Client: The target is a DUF4351 domain-containing protein from the Cyanobacteriota/Melainabacteria group, possibly just one domain of it.

Target: MATLKINPAKMKLIAGFVDVYLRLNAEEEILFKADIAQLEPEKEAVVMDIVTSWMEEGLRQGLQQGLQQGELAIVQLLLTQRIGTIPPELQEIVSQLSLAQLENLAKALLNFSSTEDLRNWLQQI

Starting binder: SKLAKEFEEFLKAIRKKIRKLVKEAIKEKMSVEEIKKVFEELGKEFQEQTAKFIEAMEKEAEKENQ

Predicted structure:
């Protein structure tokens, strides 16, 4: 089995971690506001700031781990979440990228809004 | 997977602790300073468990590589 080192299984777990975190963050914002709204406004603001900082740090750690290890699986998952189904010809190009190129793509894809953004990015490398 | 489920359960447990601390802060009329202290302590627990979870993912991947 050709392992890109840390292997796809670990990266699928990290990608799943990031995916679960992103989904829960949207729902948690509603639930957190309901839970902390019982506090006085000054105290509510303090709790929200602290909890928000935990959630942001957790997401950063998970994404940073995936980027440092450069696994194709996490990049493919994040691409699909940002811009939907990836055309087979672009998917093939992504699958051939080096580890360093995948890390750069993972950072760039955070700003993608369409398949054309991916296509343009891939043409510039 | 088992690790993803464990992490999901951990997040649920943290949420329950947040709810409990908010109720306690109201009941005890905790000051802003007291609230910062208890929530920062919970944050340390969150960060420690997240680090352990990442380490466990590394071990799981090594088993797959065998």
């Amino acid at each position: 089995m050709a392992t890109l080192k840390i292997n796809p299984a670990k990266m699928k777990l990290i990608a799943g971690f990031v995916d679960v975190y992103l989904r829960l963050n949207a729902e948690e914002e509603i639930l957190f506001k309901a839970d902390i709204a019982q506090l006085e406004p000054e105290k509510e603001a303090v709790v929200m700031d602290i909890v928000t900082s935990w959630m942001e740090e957790g997401l950063r750690q998970g994404l940073q781990q995936g980027l440092q290890q450069g696994e194709l699986a996490i990049v493919q998952l994040l691409l699909t979440q940002r811009i939907g189904t990836i055309p087979p010809e672009l998917q093939e190009i992504v699958s051939q990228l080096s580890l360093a190129q995948l890390e750069n793509l993972a950072k760039a894809l955070l700003n993608f809004s369409s398949t054309e953004d991916l296509r343009n990015w891939l043409q510039q490398i | 997977s088992k690790l993803a489920k464990e992490f999901e359960e951990f997040l649920k447990a943290i949420r329950k602790k947040i709810r409990k601390l908010v109720k306690e802060a109201i009941k005890e009329k905790m000051s802003v300073e007291e609230i910062k202290k208890v929530f920062e302590e919970l944050g340390k627990e969150f960060q420690e468990q997240t680090a352990k979870f990442i380490e466990a993912m590394e071990k799981e991947a090594e088993k797959e590589n065998q």

How does this minibinder sit?

Consultant: It lays two helices against a largely helical surface. The first runs from target Phe17 past Phe32 to Leu39; the second returns past target Val47 and Trp54 toward Leu13. Every structure and outcome here is computed, and none is confirmed by experiment.

Client: Take Val32 to Ala with Glu40 to Pro. Val32 rests on target Glu42, and Glu40 grazes Ile50. Is this mutant predicted to beat the start?

Consultant: No, it's predicted to be poorer, with no reliable pose. Proline may disrupt the second helix, though the two effects can't be separated.

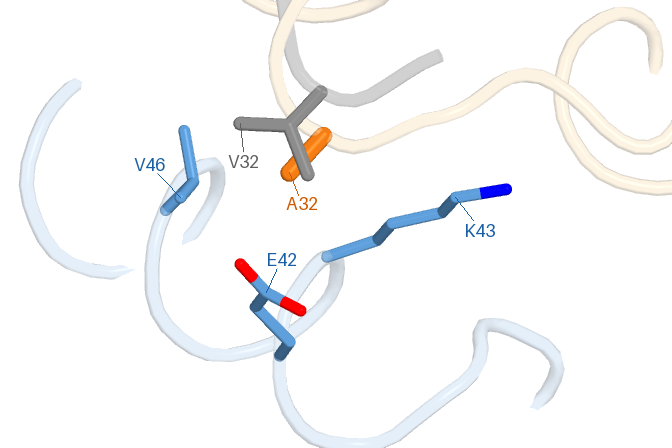
Val32 to Ala, overlaid on the starting pose near target Glu42, Lys43 and Val46, with the old side chain gray, the new orange and target residues blue. Only one of the repeated predictions is pictured each time, with dashes for its possible hydrogen bonds; the text follows the consensus of the predictions, so the two can differ.

Client: Assume Ile14 to Val and Ser31 to Trp, which brush target Trp54 and Lys43 respectively. Is binding predicted to drop?

Consultant: Yes, it's predicted to drop, and the placement becomes uncertain. Such faint original contacts don't explain why.

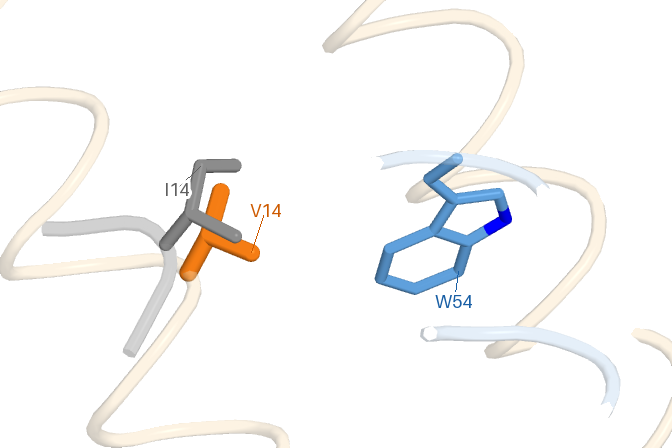
Ile14 to Val, overlaid on the starting pose beside target Trp54.

Client: Gly43 skims target Trp54, and Met57 lies against Leu13. Does Gly43 to Asn with Met57 to Arg improve predicted binding?

Consultant: No, modelled binding is worse, without a dependable pose. Both put polar groups beside hydrophobic residues, which may be the cost.

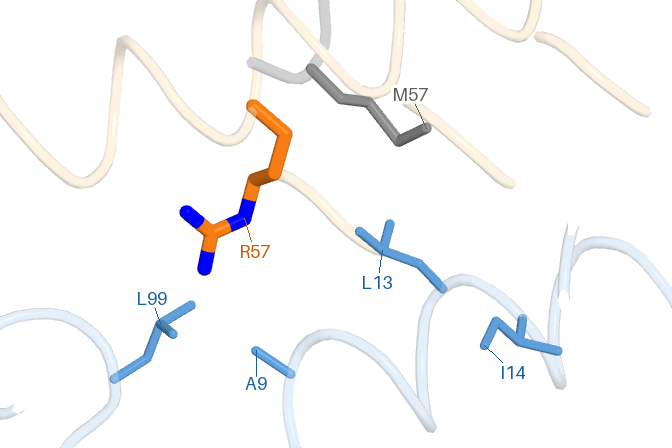
Met57 to Arg, with target Ala9, Leu13 and Ile14.

Client: What about Arg15 to Trp with Ile35 to Val? Arg15 forms a salt bridge with target Glu28 and touches Leu31; Ile35 meets Lys43. Is that a better binder?

Consultant: Yes, it's predicted to be far better, and becomes the running best. Trp15 hydrogen-bonds to target Asn25 and contacts Glu28, Phe32, Val51 and Met55, while Val35 only grazes Lys43 and Val47. Burying the large indole probably outweighs the lost salt bridge, though neither mutation appears alone.

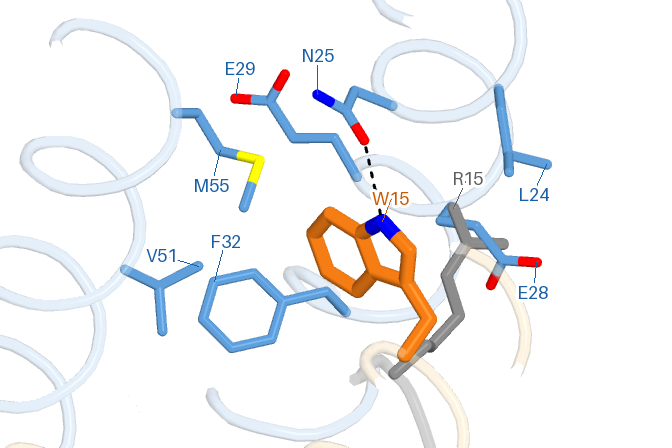
Arg15 to Trp among target Asn25, Glu28, Phe32, Val51 and Met55.

Client: Suppose Trp15, in that pocket, goes to Tyr, and Ser31, at the edge of target Lys43, goes to Lys. Does predicted binding fall?

Consultant: Yes, it's predicted to fall sharply. Tyr15 keeps the hydrogen bond but misses target Val51, although binder Arg19 picks up Phe32. The smaller ring may underfill the pocket, and Lys31 brings a like charge near target Lys43.

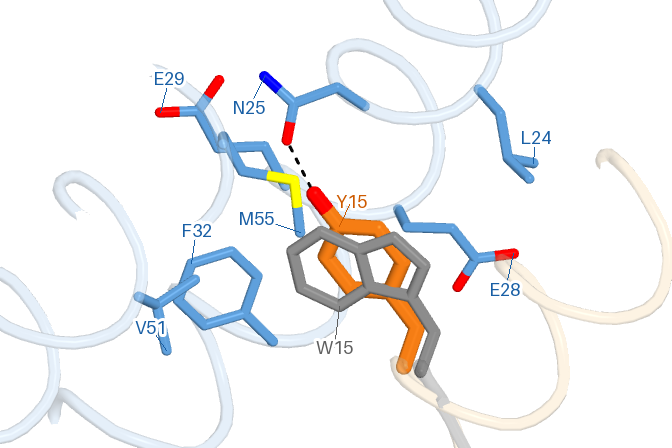
Trp15 to Tyr among target Asn25, Phe32, Val51 and Met55.

Client: Arg19 touches target Leu31 and pairs with Asp35, while Met30's backbone hydrogen-bonds to Lys43. Do Arg19 to Gly and Met30 to Phe help?

Consultant: No, predicted binding is much worse, with no settled pose. Glycine removes a charged contact and favors helices poorly, either of which could contribute.

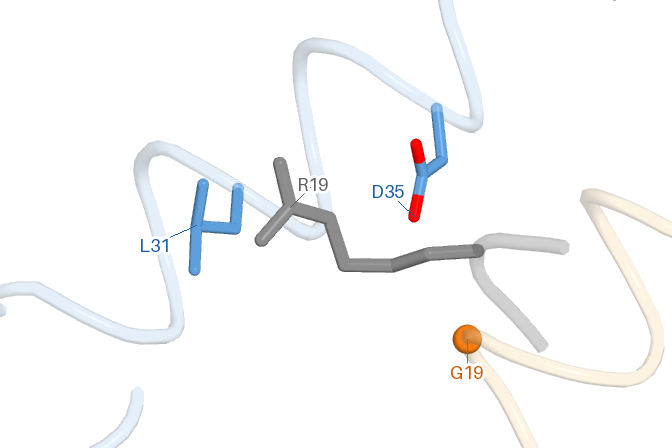
Arg19 to Gly beside target Leu31 and Asp35.

Client: Val32 sits against target Glu42 and Lys43, and Phe39 against Val47, Ile50, Val51 and Trp54. Is the Val32 to Thr, Phe39 to Asn mutant better than the running best?

Consultant: No, it's predicted to be far poorer, and can't be placed confidently. A small amide is probably a bad substitute for a ring on that hydrophobic patch.

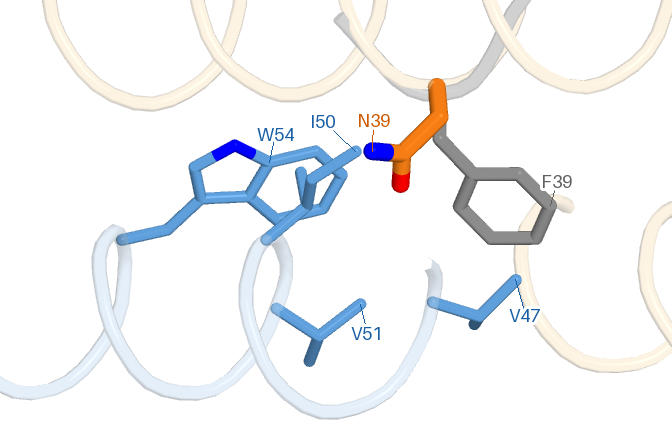
Phe39 to Asn, overlaid on the earlier pose near target Val47, Ile50, Val51 and Trp54.

Client: Assume Glu40 to Tyr and Gly43 to Asn, where the originals just reach target Ile50 and Trp54. Is a drop predicted?

Consultant: Yes, a large one, with an uncertain pose. Both mutants carrying Asn43 fare worse, hinting that there is little room beside target Trp54.

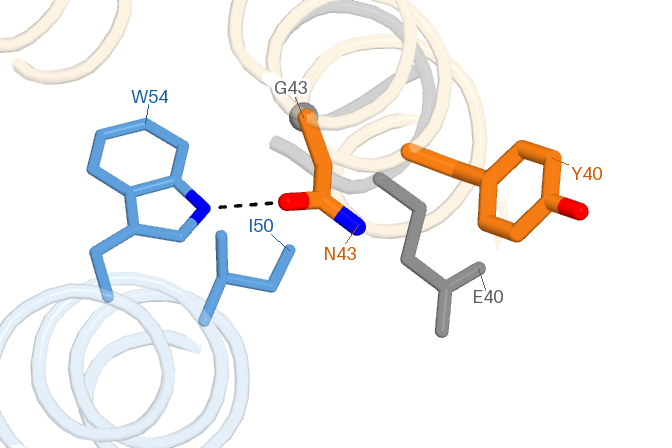
Gly43 to Asn and Glu40 to Tyr, with target Ile50 and Trp54.

Client: Does Arg19 to Asn with Val32 to Gln strengthen binding? The old residues contact target Leu31 and Asp35, and Glu42 and Lys43, respectively.

Consultant: No, it's expected to bind much worse, and no trustworthy pose emerges. Asparagine lacks arginine's reach and charge, but glutamine could share the blame.

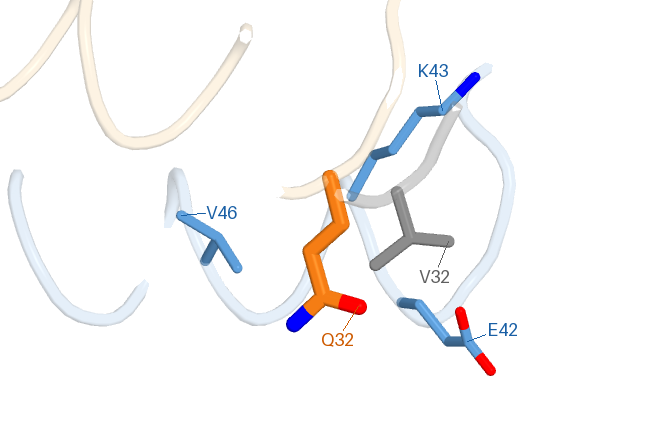
Val32 to Gln near target Glu42, Lys43 and Val46.

Client: Ile18 nestles against target Phe32, Val51 and Trp54, while Thr50 brushes Phe17 and Gln61. Is Ile18 to Val with Thr50 to Leu an improvement?

Consultant: Yes, it's predicted to bind better, and becomes the running best. Val18 keeps target Phe32 and Trp54 but releases Val51; Leu50 lightly touches Gly58 and Gln61. The contacts don't explain the gain, though leucine may stabilize the helix.

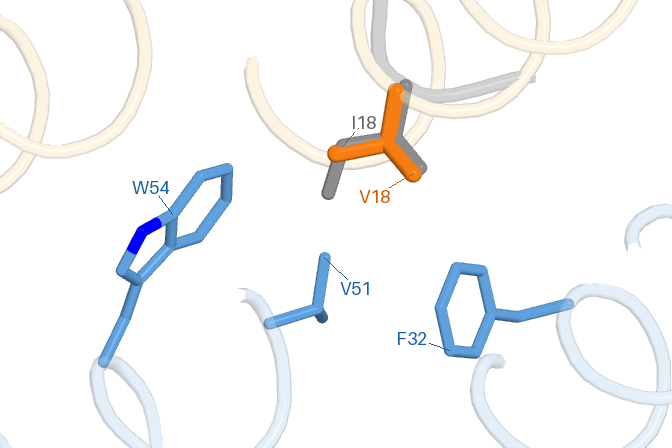
Ile18 to Val beside target Phe32, Val51 and Trp54.

Client: Suppose Phe7 goes to Lys and Ile54 to Gln. Phe7 lies on target Phe17 and Tyr21, and Ile54 on Gln61. Does modelled binding decline?

Consultant: Yes, it's predicted to decline steeply, leaving no reliable pose. Replacing aromatic packing with a charge is a plausible cause.

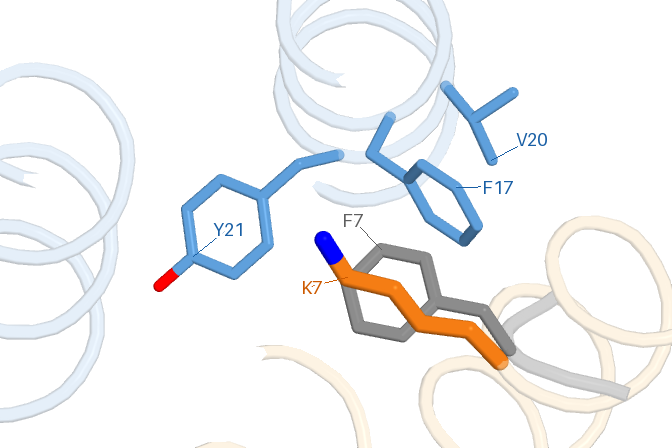
Phe7 to Lys, overlaid on the earlier pose near target Phe17, Val20 and Tyr21.

Client: Leu3 contacts target Phe17, and Leu50 skirts Gly58 and Gln61. Do Leu3 to Ala and Leu50 to Val raise binding?

Consultant: No, predicted binding is worse. Ala3 has no consistent contact, Val50 keeps the light ones, and binder Glu58 stops packing against target Gln65. Uncovering target Phe17 may matter, as may valine's weaker helix preference.

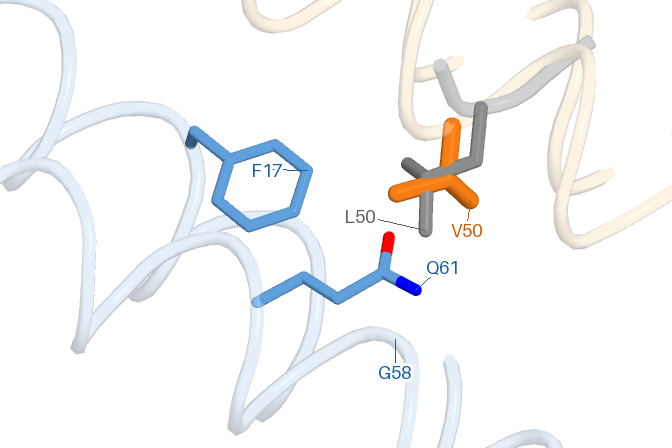
Leu50 to Val near target Phe17, Gly58 and Gln61.

Client: Lys12 leans on target Leu24, and Ile26 on Gln38 and Leu39. Does the Lys12 to Met, Ile26 to Arg mutant beat the running best?

Consultant: No, they're predicted to be on par, so it isn't kept. Both new side chains retain those contacts, suggesting tolerant positions. Binder Arg19 trades target Leu31 and Asp35 for a salt bridge with Glu28, and binder Val32 loses Lys43.

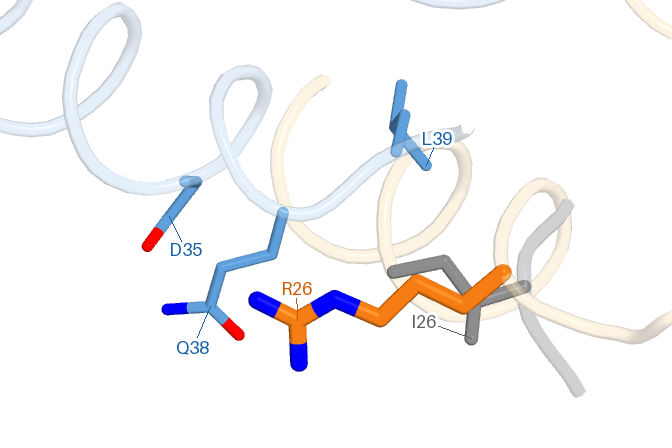
Ile26 to Arg beside target Asp35, Gln38 and Leu39.

Client: Assume Ala25 to Val and Phe39 to Ala. Ala25 grazes target Leu39, and Phe39 covers the patch from Val47 to Trp54. Is binding predicted to drop?

Consultant: Yes, it's predicted to drop heavily. Val25 now packs against target Leu39, but Ala39 reaches only Ile50, and binder Arg19 loses Leu31. As with asparagine, losing the ring seems costly.

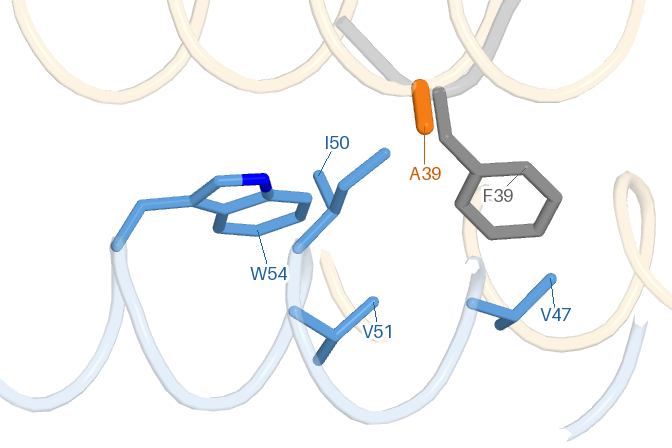
Phe39 to Ala facing target Val47, Ile50, Val51 and Trp54.

Client: Gln47 hydrogen-bonds to target Gln61, which Ile54 also touches. Does Gln47 to Phe with Ile54 to Leu improve binding?

Consultant: Yes, predicted binding goes up, making this the running best. Phe47 lies against target Trp54 and Glu57. Leu54 keeps Gln61 and adds Gln65, including a backbone hydrogen bond. Binder Glu58 gives up packing on Gln65 but gains a salt bridge with target Lys10. Extra cover for Trp54 may help, though the credit can't be divided.

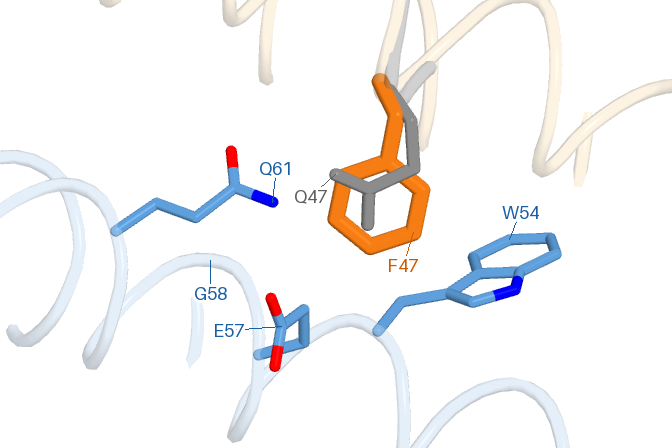
Gln47 to Phe near target Trp54, Glu57 and Gln61.

Client: Leu42 touches target Trp54, while Glu55 has no regular partner. Is Leu42 to Ile with Glu55 to Met the better binder?

Consultant: No, it's predicted to be poorer. Ile42 still meets target Trp54 and Met55 of the binder finds no steady partner, so the contacts leave this unexplained.

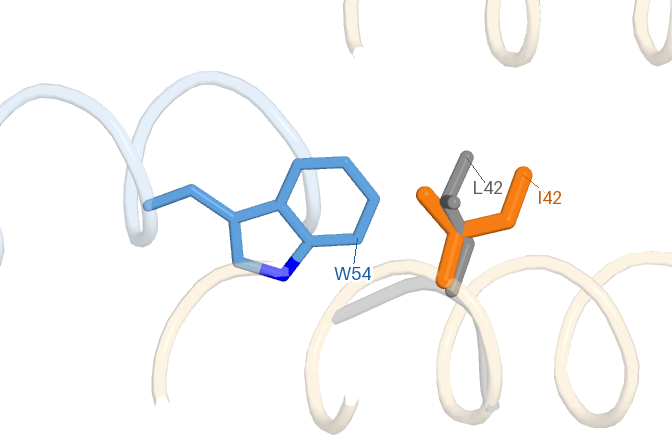
Leu42 to Ile against target Trp54.

Client: Suppose that same Leu42 goes to Trp, and Ala61, resting on target Lys10, goes to His. Does predicted binding fall?

Consultant: Yes, it's predicted to fall a long way. Both keep their partners, but binder Val18 loses target Trp54, binder Phe46 trades Tyr21 for Met55, and binder Leu50 presses on Gly58. The added bulk seems to disturb neighboring packing.

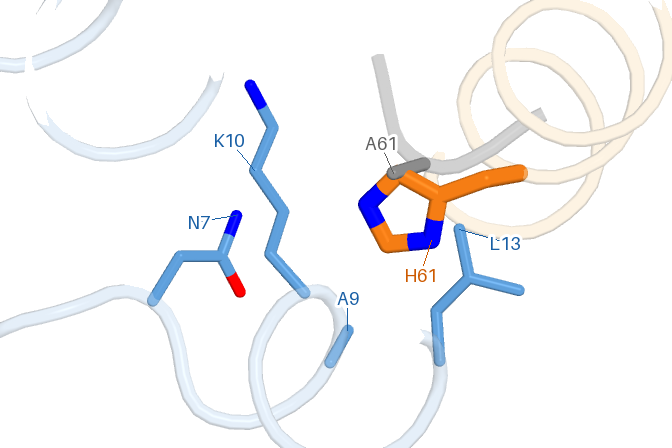
Ala61 to His near target Asn7, Ala9, Lys10 and Leu13.

Client: Arg19 pairs with target Asp35 and touches Leu31; Glu58 pairs with Lys10 and hydrogen-bonds to Gln65. Do Arg19 to Ser and Glu58 to Lys help?

Consultant: No, modelled binding is far worse. Ser19 merely brushes target Phe32, Lys58 holds no stable contact, and binder Met57 loses Ile14. Both salt bridges disappear, and target Lys10 may repel the new lysine.

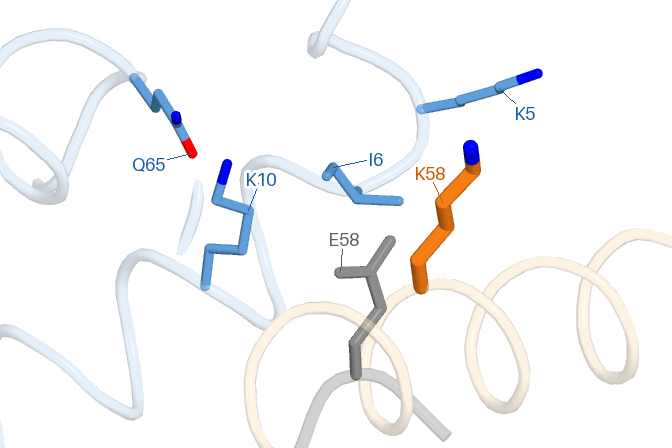
Glu58 to Lys, with target Lys10 and Gln65.

Client: Val32 contacts target Glu42 and Lys43, and Phe47 contacts Trp54 and Glu57. Is Val32 to Ile with Phe47 to His better than the running best?

Consultant: No, it's predicted to be poorer. Ile32 adds target Val46, and His47 keeps both partners while hydrogen-bonding to Trp54's backbone. Binder Leu50 and Asn65 gain contacts too, so the loss is hard to explain; perhaps the site prefers a less polar ring.

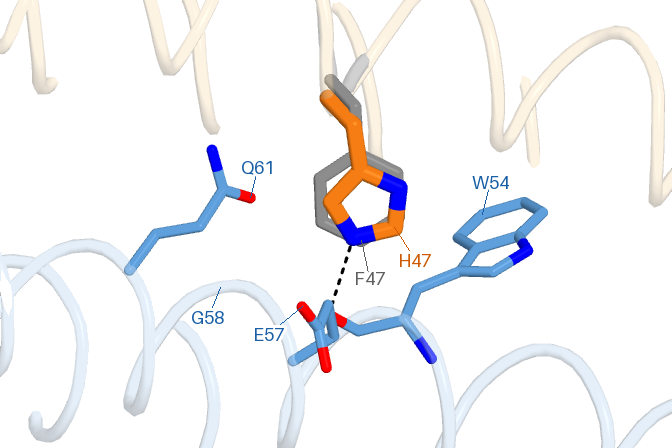
Phe47 to His near target Trp54, Glu57 and Gln61.

Client: Which design is best overall?

Consultant: The one carrying Arg15 to Trp, Ile18 to Val, Ile35 to Val, Gln47 to Phe, Thr50 to Leu and Ile54 to Leu. It's predicted to bind far better than the start, with a confidently modelled interface.

Final binder: SKLAKEFEEFLKAIWKKVRKLVKEAIKEKMSVEEVKKVFEELGKEFFEQLAKFLEAMEKEAEKENQ

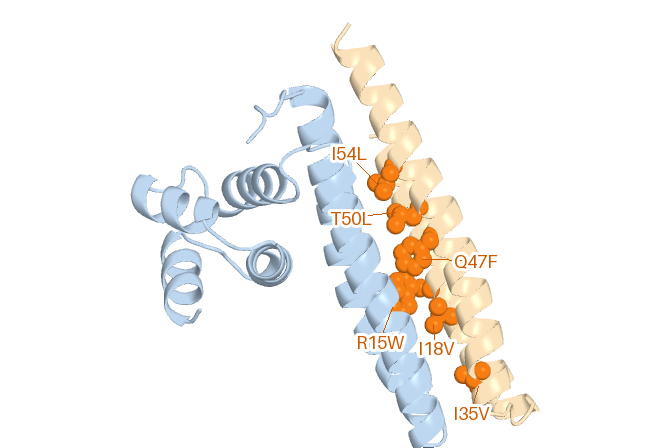
The whole final complex, with the target pale blue, the binder pale orange and side chains that differ from the start as orange spheres.

Client: So what does this target want?

Consultant: The predictions favor broad hydrophobic cover, although paired mutations make each assignment an inference. On the binder, that means Trp15 reaching target Phe32, Val51 and Met55, and Phe39 over Val47, Ile50 and Val51. Binder Val18, Leu42, Phe46 and Phe47 surround target Trp54, while binder Leu3, Phe7 and Met57 cover target Phe17. Leucines suit binder positions 50 and 54.

For charge, they favor binder Arg19 near target Asp35 or Glu28, and binder Glu58 near target Lys10. Binder positions 12 and 26 look flexible. They argue against shrinking the aromatic anchors, shortening Arg19, reversing Glu58's charge, putting polar groups on hydrophobic patches, adding bulk at binder positions 42 and 43, or placing proline mid-helix.